The surface that this nanobody covered on Immunity protein 51, from Cytophagales, centered on a loop of phenylalanine, serine, threonine, proline and alanine, and extended over neighboring strands and helices. None of the binders described here was made or assayed, so all structures and binding effects are predictions.

Target sequence: MENIFPFKVYAIPEHLRVENALFGITANVESDPALEGYFYLFEKYGFGGGGLSWEEHITTILEEEAPVLLDQIQGFSTPATLLFYADSEDAVRRFMQLIVPIFADLGKLNKYFSQTDPSDFFE

Starting binder: DVQLVESGGGLVQPGGSLRLSCVASGFTIIRFPVGWVRQAPGKGLEWVSDILPLDMKEFADSVKGRFAISRDNAKNTLYLQMNRLKPEDTAVYYCARHSALRFGRRGQGYLIAGQGTQVTVSS

The predicted pose of the binder on its target:
């Protein structure tokens, strides 16, 4: 299981696991210098740009594109860090296939945001 | 039945220190992101700090370098060590767990279940 920008992936140590979660998917949105451009883009549309903001947008995409995947992935993000727990390698792979093409390219993320109604989002 | 019980607040002079405690029941504290938020009189909630599984610690810029967060797994307890306190740190402090809410929906974020503990920094 490999990292794919902007996300990092890790196996959850057995003593930290909740329910069926086996992997964590993260992005250090506050502290990673490579992600600084994302705050400007989120702010342009009135979004907070923190971990909870990333989670809200990602889960909206997954609900439309792959709602069954949301039964395999749970959000635990903080203001500073995006965090999802996934129940399988397949869930991580599906997540990456759907989300990376939108989030790894600020131009594509800008297009996605331009198609949203900012008033539908709290974060 | 999730409960979070905060204690350790009080009146302290500027430059002083306090240690807040939060005893959790109904869940195992090391398996979830947990942290502290605060509310100054007449203001909204402000994020202070989180500790994530795997012990990653995060702080708001306003407290970075002055506050420390930790937990005691045997006591299922979260701590906030507050040093070099300033009048602007005056607030009710709440312990919060980040919740596994449904993705893409309003209401994501913190679960605040306790009454909070008052911290007053005044000369």
């Amino acid at each position: 299981m490999e990292n794919i920008f902007p996300f990092k992936v890790y196996a959850i140590p057995e003593h930290l696991r909740v329910e069926n979660a086996l992997f964590g998917i993260t992005a250090n949105v506050e502290s990673d210098p490579a992600l600084e451009g994302y705050f400007y883009l989120f702010e342009k549309y009135g979004f907070g740009g923190g971990g909870l903001s990333w989670e809200e947008h990602i889960t909206t995409i997954l609900e439309e594109e792959a709602p069954v995947l949301l039964d395999q992935i749970q959000g635990f993000s903080t203001p500073a860090t995006l965090l999802f727990y996934a129940d399988s390698e397949d869930a991580v792979r599906r997540f990456m296939q759907l989300i990376v093409p939108i989030f790894a390219d600020l131009g594509k993320l800008n297009k996605y945001f331009s198609q949203t109604d900012p008033s539908d989002f709290f974060e | 039945d999730v409960q979070l019980v905060e204690s350790g607040g009080g009146l302290v002079q500027p430059g002083g220190s306090l240690r807040l405690s939060c005893v959790a029941s109904g869940f195992t504290i090391i398996r979830f992101p947990v942290g502290w938020v605060r509310q100054a009189p007449g203001k909204g909630l402000e994020w202070v700090s989180d500790i994530l599984p795997l012990d990653m610690k995060e702080f708001a810029d306003s407290v970075k370098g002055r506050f420390a967060i930790s937990r005691d797994n045997a006591k299922n307890t979260l701590y906030l060590q507050m040093n070099r306190l300033k009048p602007e740190d005056t607030a009710v402090y709440y312990c919060a767990r980040h919740s596994a809410l449904r993705f893409g929906r309003r209401g994501q974020g913190y679960l605040i279940a306790g009454q909070g503990t008052q911290v007053t920094v005044s000369s």

Residues are numbered sequentially along each chain, without an antibody numbering scheme. At the start, CDR1 lay against target Leu16, Val18 and Phe76, CDR2 covered target Thr78 and Thr81, and CDR3 reached target Glu63 and Leu70. Each binder mutant was ranked against the working design, the best one up to that point.

## Ser99 to Gln

Ser99 in CDR3, which grazed target Gly75 and Phe76, became Gln. Predicted binding was improved, and the mutation was kept. Gln99 only brushed the same residues and target Glu55, but its neighbors changed partners. Binder Ala100 left target Phe76 for packing and a backbone hydrogen bond with Gly75, while binder Leu101 settled against target Leu52. The benefit probably came from repositioning the loop.

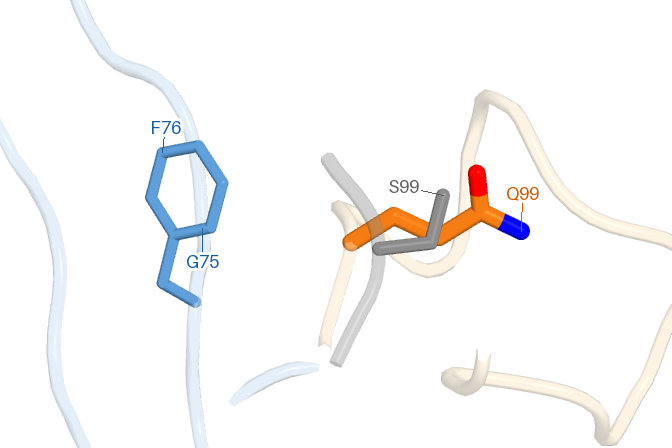
Ser99 to Gln beside target Gly75 and Phe76, with the old side chain gray, the new one orange and target residues blue. Throughout, dashed lines are the polar contacts of just the one model drawn; the text counts only contacts that most of the models share.

## Phe59 to Met and Arg106 to Lys

Neither Phe59 in CDR2 nor framework Arg106 held a steady target contact in the working design. Changing them to Met and Lys gave a poorer predicted binder. The new residues also stayed unengaged, while the backbone hydrogen bond to target Gly75 passed from binder Ala100 to Leu101, which lost target Leu52. The effect appeared indirect and could not be assigned to either mutation.

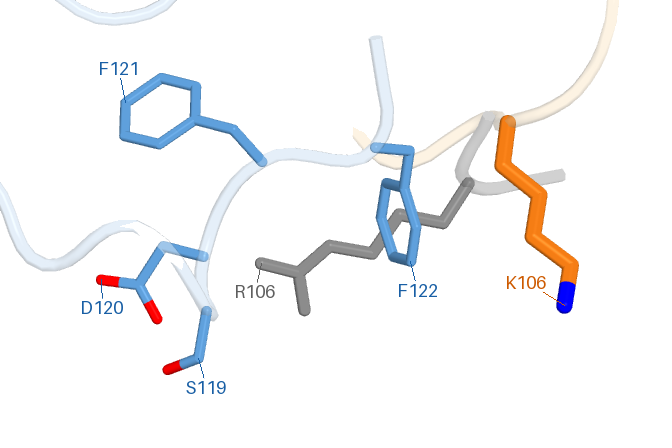
Arg106 to Lys, with target Ser119 through Phe122.

## Gly107 to Ala

Framework Gly107, in light contact with target Phe122 and Glu123, was replaced by Ala. The calculation disfavored this mutant. Ala107 skimmed target Glu56 and Glu123, while binder Leu101 lost its packing on target Leu52 and its backbone hydrogen bond to Glu55. Glycine allows backbone shapes that alanine resists, which may have helped seat CDR3.

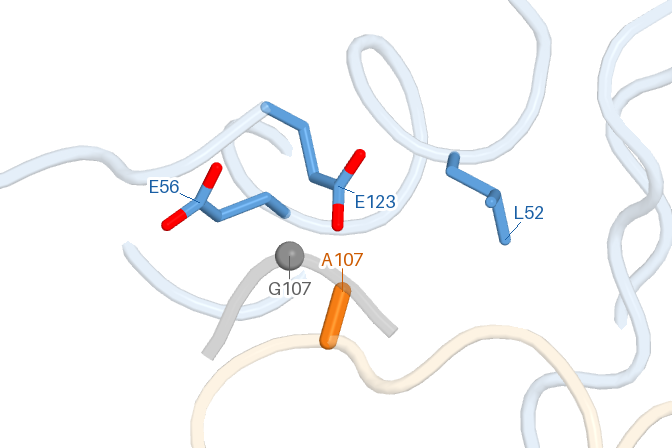
Gly107 to Ala near target Leu52, Glu56 and Glu123, with the old binder overlaid on the new pose.

## Ala100 to Pro

Ala100 in CDR3 rested on target Gly75 and shared a backbone hydrogen bond with it. Mutation to Pro brought a predicted gain and was carried forward. Pro100 lay against both Gly75 and Phe76 of the target, without the hydrogen bond. Its compact ring probably compensated by adding nonpolar contact and stiffening the loop.

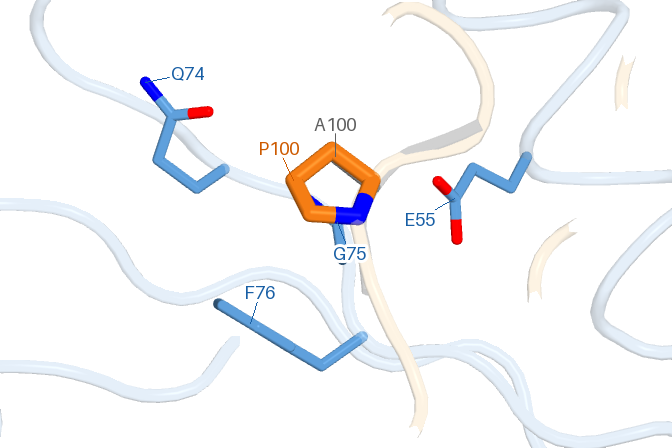
Ala100 to Pro, with target Glu55, Gln74, Gly75 and Phe76.

## Pro100 to His

The new Pro100, seated on target Gly75 and Phe76, was exchanged for His. Predicted binding was reduced, so proline stayed. His100 touched target Glu55 and Gly75 but no longer Phe76, and binder Leu101 came away from target Leu52. The larger, polar ring seemed to fit this spot less well.

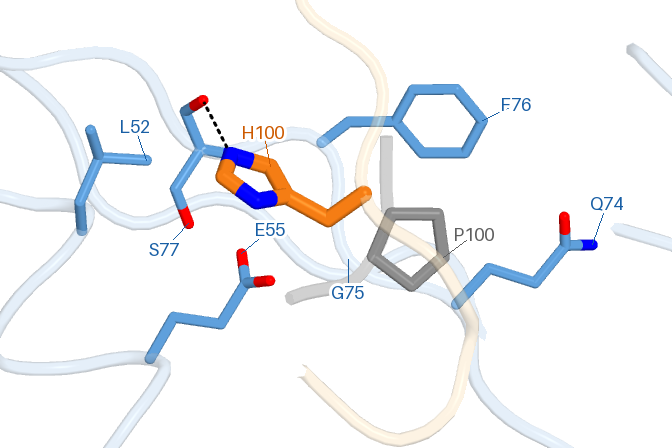
Pro100 to His among target Leu52, Glu55, Gly75 and Phe76.

## Pro100 to Tyr and Tyr110 to Ile

This mutant put Tyr in place of Pro100, against target Gly75 and Phe76, and Ile in place of framework Tyr110, which grazed target Pro79. The predicted loss was large. Tyr100 still met target Phe76, but Ile110 had no lasting contact. Binder Leu101 lost target Leu52 and its hydrogen bond to Glu55, and binder Arg31 lost its backbone bond to target Tyr85. Bulk at position 100 was a plausible cause, although the two mutations were not separated.

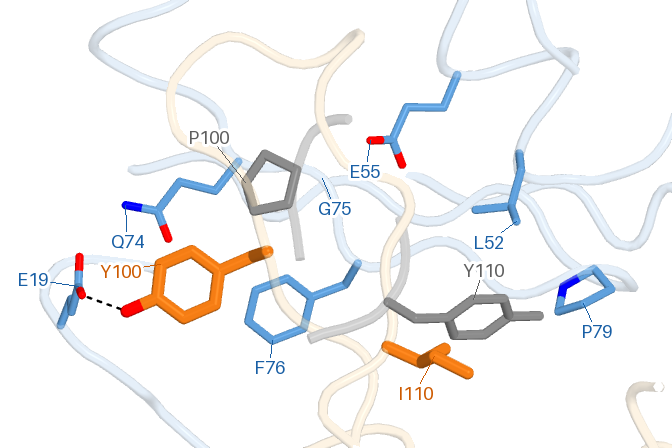
Pro100 to Tyr and Tyr110 to Ile, with target residues including Glu55, Gly75, Phe76 and Pro79.

## Arg102 to Ser

Arg102 in CDR3 lay along target Leu70 and hydrogen-bonded to its backbone and to Gln74. Shortening it to Ser was disfavored by the calculation. Ser102 made no persistent contact, and binder Leu101 again lost target Leu52. Serine presumably lacked the reach to replace arginine's packing and hydrogen bonds.

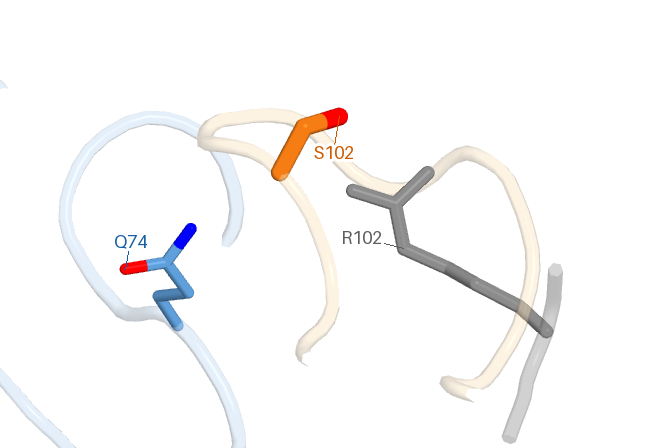
Arg102 to Ser near target Gln74, with the old binder overlaid on the new pose.

## Phe32 to Tyr and Tyr110 to Gly

Phe32 in CDR1, packed against target Val18 and Phe76, became Tyr, while Tyr110, at the edge of target Pro79, became Gly. The mutant was superior by the score and became the working design. Tyr32 preserved both nonpolar contacts, and Gly110 had no steady partner. An aromatic ring at 110 was evidently dispensable here, but the contacts did not explain the gain or show which mutation supplied it.

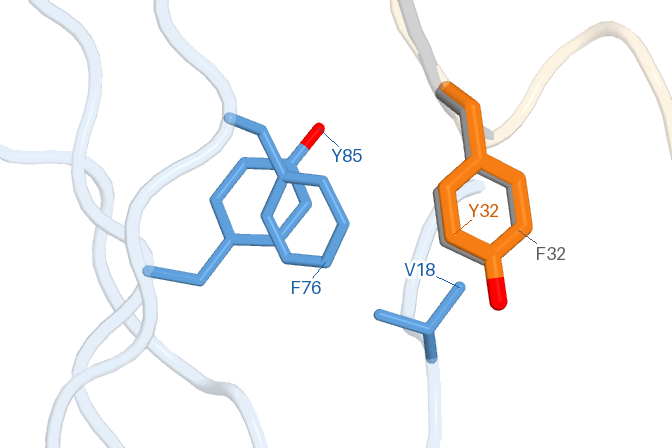
Phe32 to Tyr beside target Val18, Phe76 and Tyr85.

## Leu52 to Ser and Arg102 to Tyr

The binder's own Leu52, in CDR2, covered target Thr78 and Thr81, while its Arg102 engaged target Thr59, Leu70 and Gln74. With Ser and Tyr in their respective places, predicted binding was greatly reduced. Ser52 fell out of contact, binder Met56 lost target Thr81, and binder Glu58 lost its hydrogen bond to target Thr78. Tyr102 retained the packing but bonded to the backbone of target Ile73 instead of Leu70 and Gln74. A loosened CDR2 may have mattered, though either mutation could have contributed.

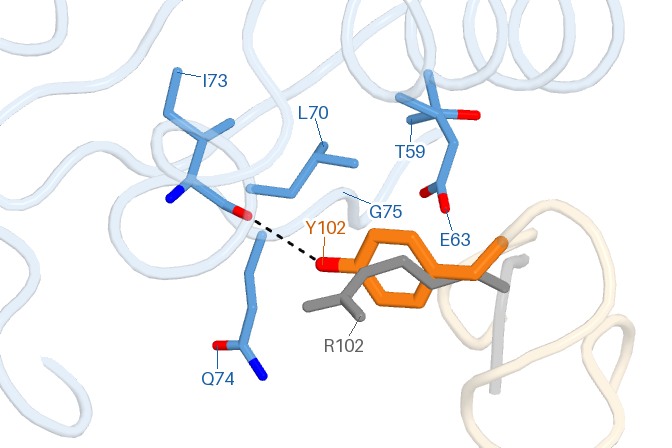
Arg102 to Tyr among target Thr59, Leu70, Ile73 and Gln74.

## Asp50 to Glu

Asp50 in CDR2, which sat against target Thr78, was lengthened to Glu. The result was a much poorer predicted binder. Glu50 hydrogen-bonded to target Thr78 and Thr81, but binder Glu58 lost its bonds to those same threonines and turned to target Ser31. Binder Met56 also lost target Thr81. The longer acid probably displaced a well-placed neighbor, so its new bonds came at the expense of existing ones.

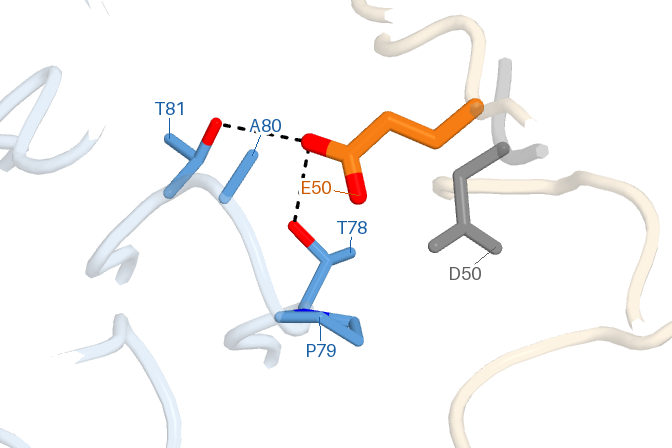
Asp50 to Glu, with target Thr78 through Thr81.

## Pro33 to Arg and Leu52 to Arg

Pro33 in CDR1 nestled against target Phe76, Thr78 and Leu83, and binder Leu52 against target Thr78 and Thr81. Replacing both with Arg was strongly disfavored by the calculation. No reliable binding pose emerged, so new contacts could not be assigned. Two long, charged side chains were probably hard to accommodate on this closely packed, uncharged patch.

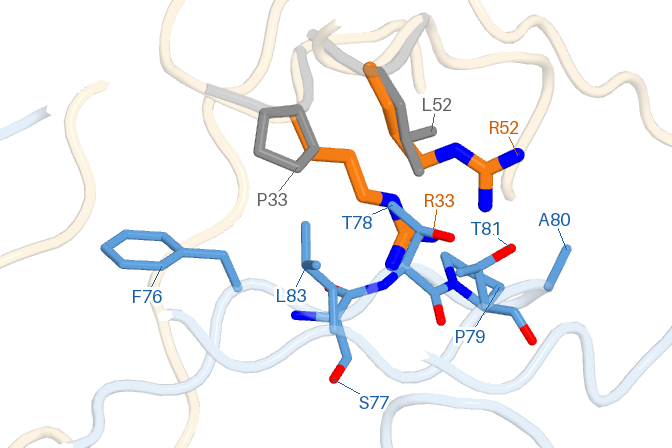
Pro33 to Arg and Leu52 to Arg, overlaid on the earlier pose near target Phe76, Thr78, Thr81 and Leu83.

## Pro100 to His alongside Tyr32 and Gly110

Pro100, now packing only on target Phe76, was again changed to His, this time in the updated working design. The mutant was inferior by the score. His100 traded target Phe76 for Glu55, and binder Arg31 and His98 lost their hydrogen bonds to target Tyr85 and Ser77, respectively. Agreement across both backgrounds suggested a local preference for the compact proline.

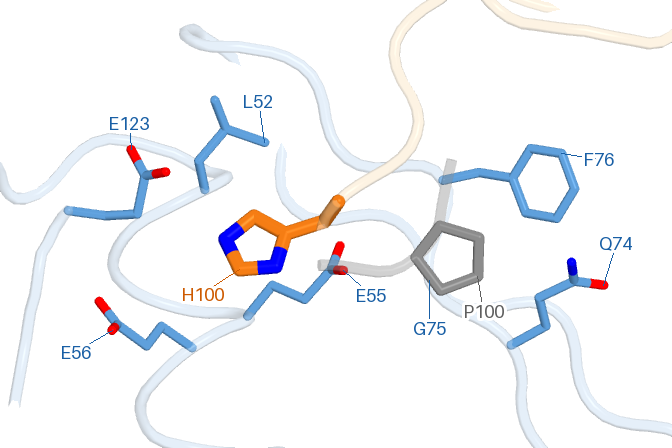
Pro100 to His, with target residues including Glu55, Glu56, Gly75 and Phe76.

## Pro33 to Asn

Pro33 alone was mutated to Asn at its seat on target Phe76, Thr78 and Leu83. A large predicted loss followed, and the binder could not be placed on the target with confidence. Since even a modestly sized polar residue fared badly, proline's nonpolar ring or its backbone constraint probably mattered.

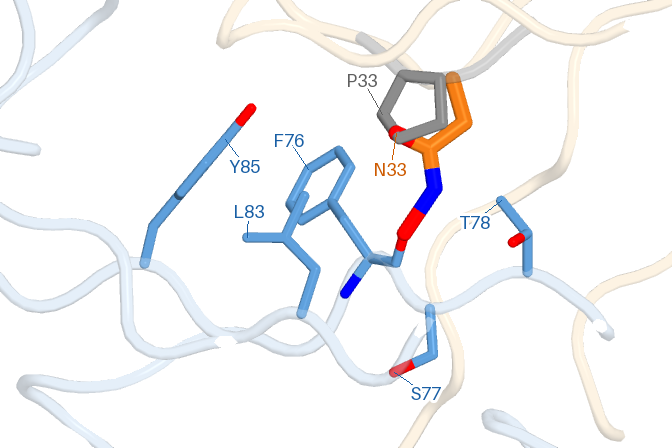
Pro33 to Asn, overlaid on the earlier pose beside target Phe76, Thr78 and Leu83.

## Glu58 to Met

Glu58 in CDR2 hydrogen-bonded to target Thr78 and Thr81 and leaned on Ala80. Its replacement by Met reduced predicted binding sharply. Met58 kept the Ala80 contact but neither bond, and binder Leu52 and Met56 lost their packing on target Thr78 and Thr81, respectively. Similar length was apparently no substitute for a carboxylate that could accept hydrogen bonds from the threonines.

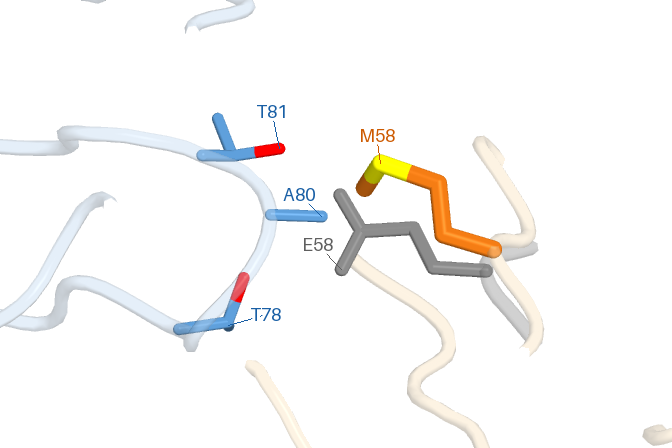
Glu58 to Met beside target Thr78, Ala80 and Thr81.

## Leu101 to Arg

Leu101 in CDR3 touched target Leu52, Glu55, Glu56 and Glu123, with a backbone hydrogen bond to Glu55. Mutation to Arg gave a poorer predicted binder. Arg101 formed a salt bridge with target Glu55 and a backbone bond with Gly75, but gave up leucine's packing partners. Binder Arg31, Pro33 and His98 also lost contacts. Charge pairing seemingly did not make up for the disturbed fit.

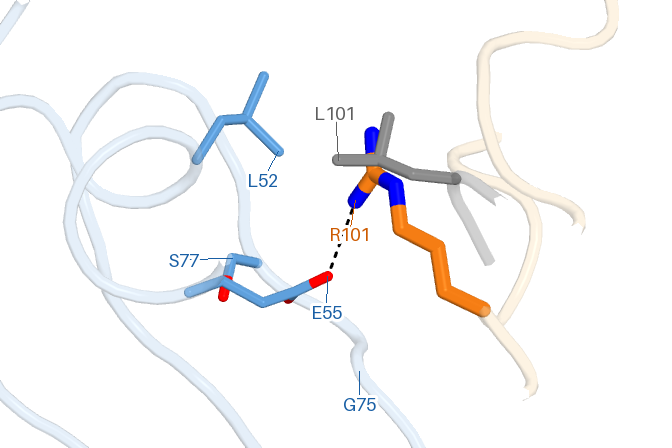
Leu101 to Arg near target Leu52, Glu55, Gly75 and Ser77, with the old binder overlaid on the new pose.

## The final design and what the predictions favored

The best design carried Ser99 to Gln, Ala100 to Pro, Phe32 to Tyr and Tyr110 to Gly, and was a far better predicted binder than the start.

Final binder: DVQLVESGGGLVQPGGSLRLSCVASGFTIIRYPVGWVRQAPGKGLEWVSDILPLDMKEFADSVKGRFAISRDNAKNTLYLQMNRLKPEDTAVYYCARHQPLRFGRRGQGGLIAGQGTQVTVSS

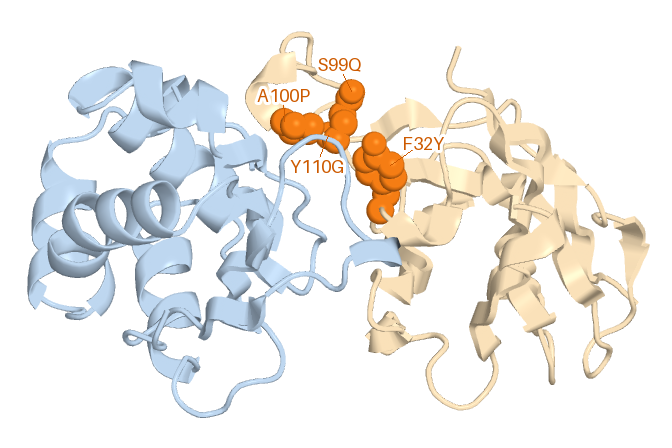
The final complex, with the target pale blue, the binder pale orange and side chains that differ from the start as orange spheres.

The predictions favored a close fit around the target loop from Phe76 to Ala80. Target Phe76 was best served by compact prolines at binder positions 33 and 100, accompanied by an aromatic ring at 32. Target Thr78 and Thr81 called for a hydrogen-bonding Glu at binder position 58, with the shorter Asp at 50 and probably a nonpolar Leu at 52. Toward the target helices, the preferred binder had Gln99, a hydrophobic Leu101 and a long, hydrogen-bonding Arg102, with flexible Gly107 nearby.

The changes to avoid were polar or charged replacements at binder position 33, large rings at 100, a short side chain at 102, and anything that removed or displaced the Glu58 carboxylate. New hydrogen bonds or salt bridges, as with Glu50 and Arg101, brought no predicted benefit when they disrupted the surrounding contacts.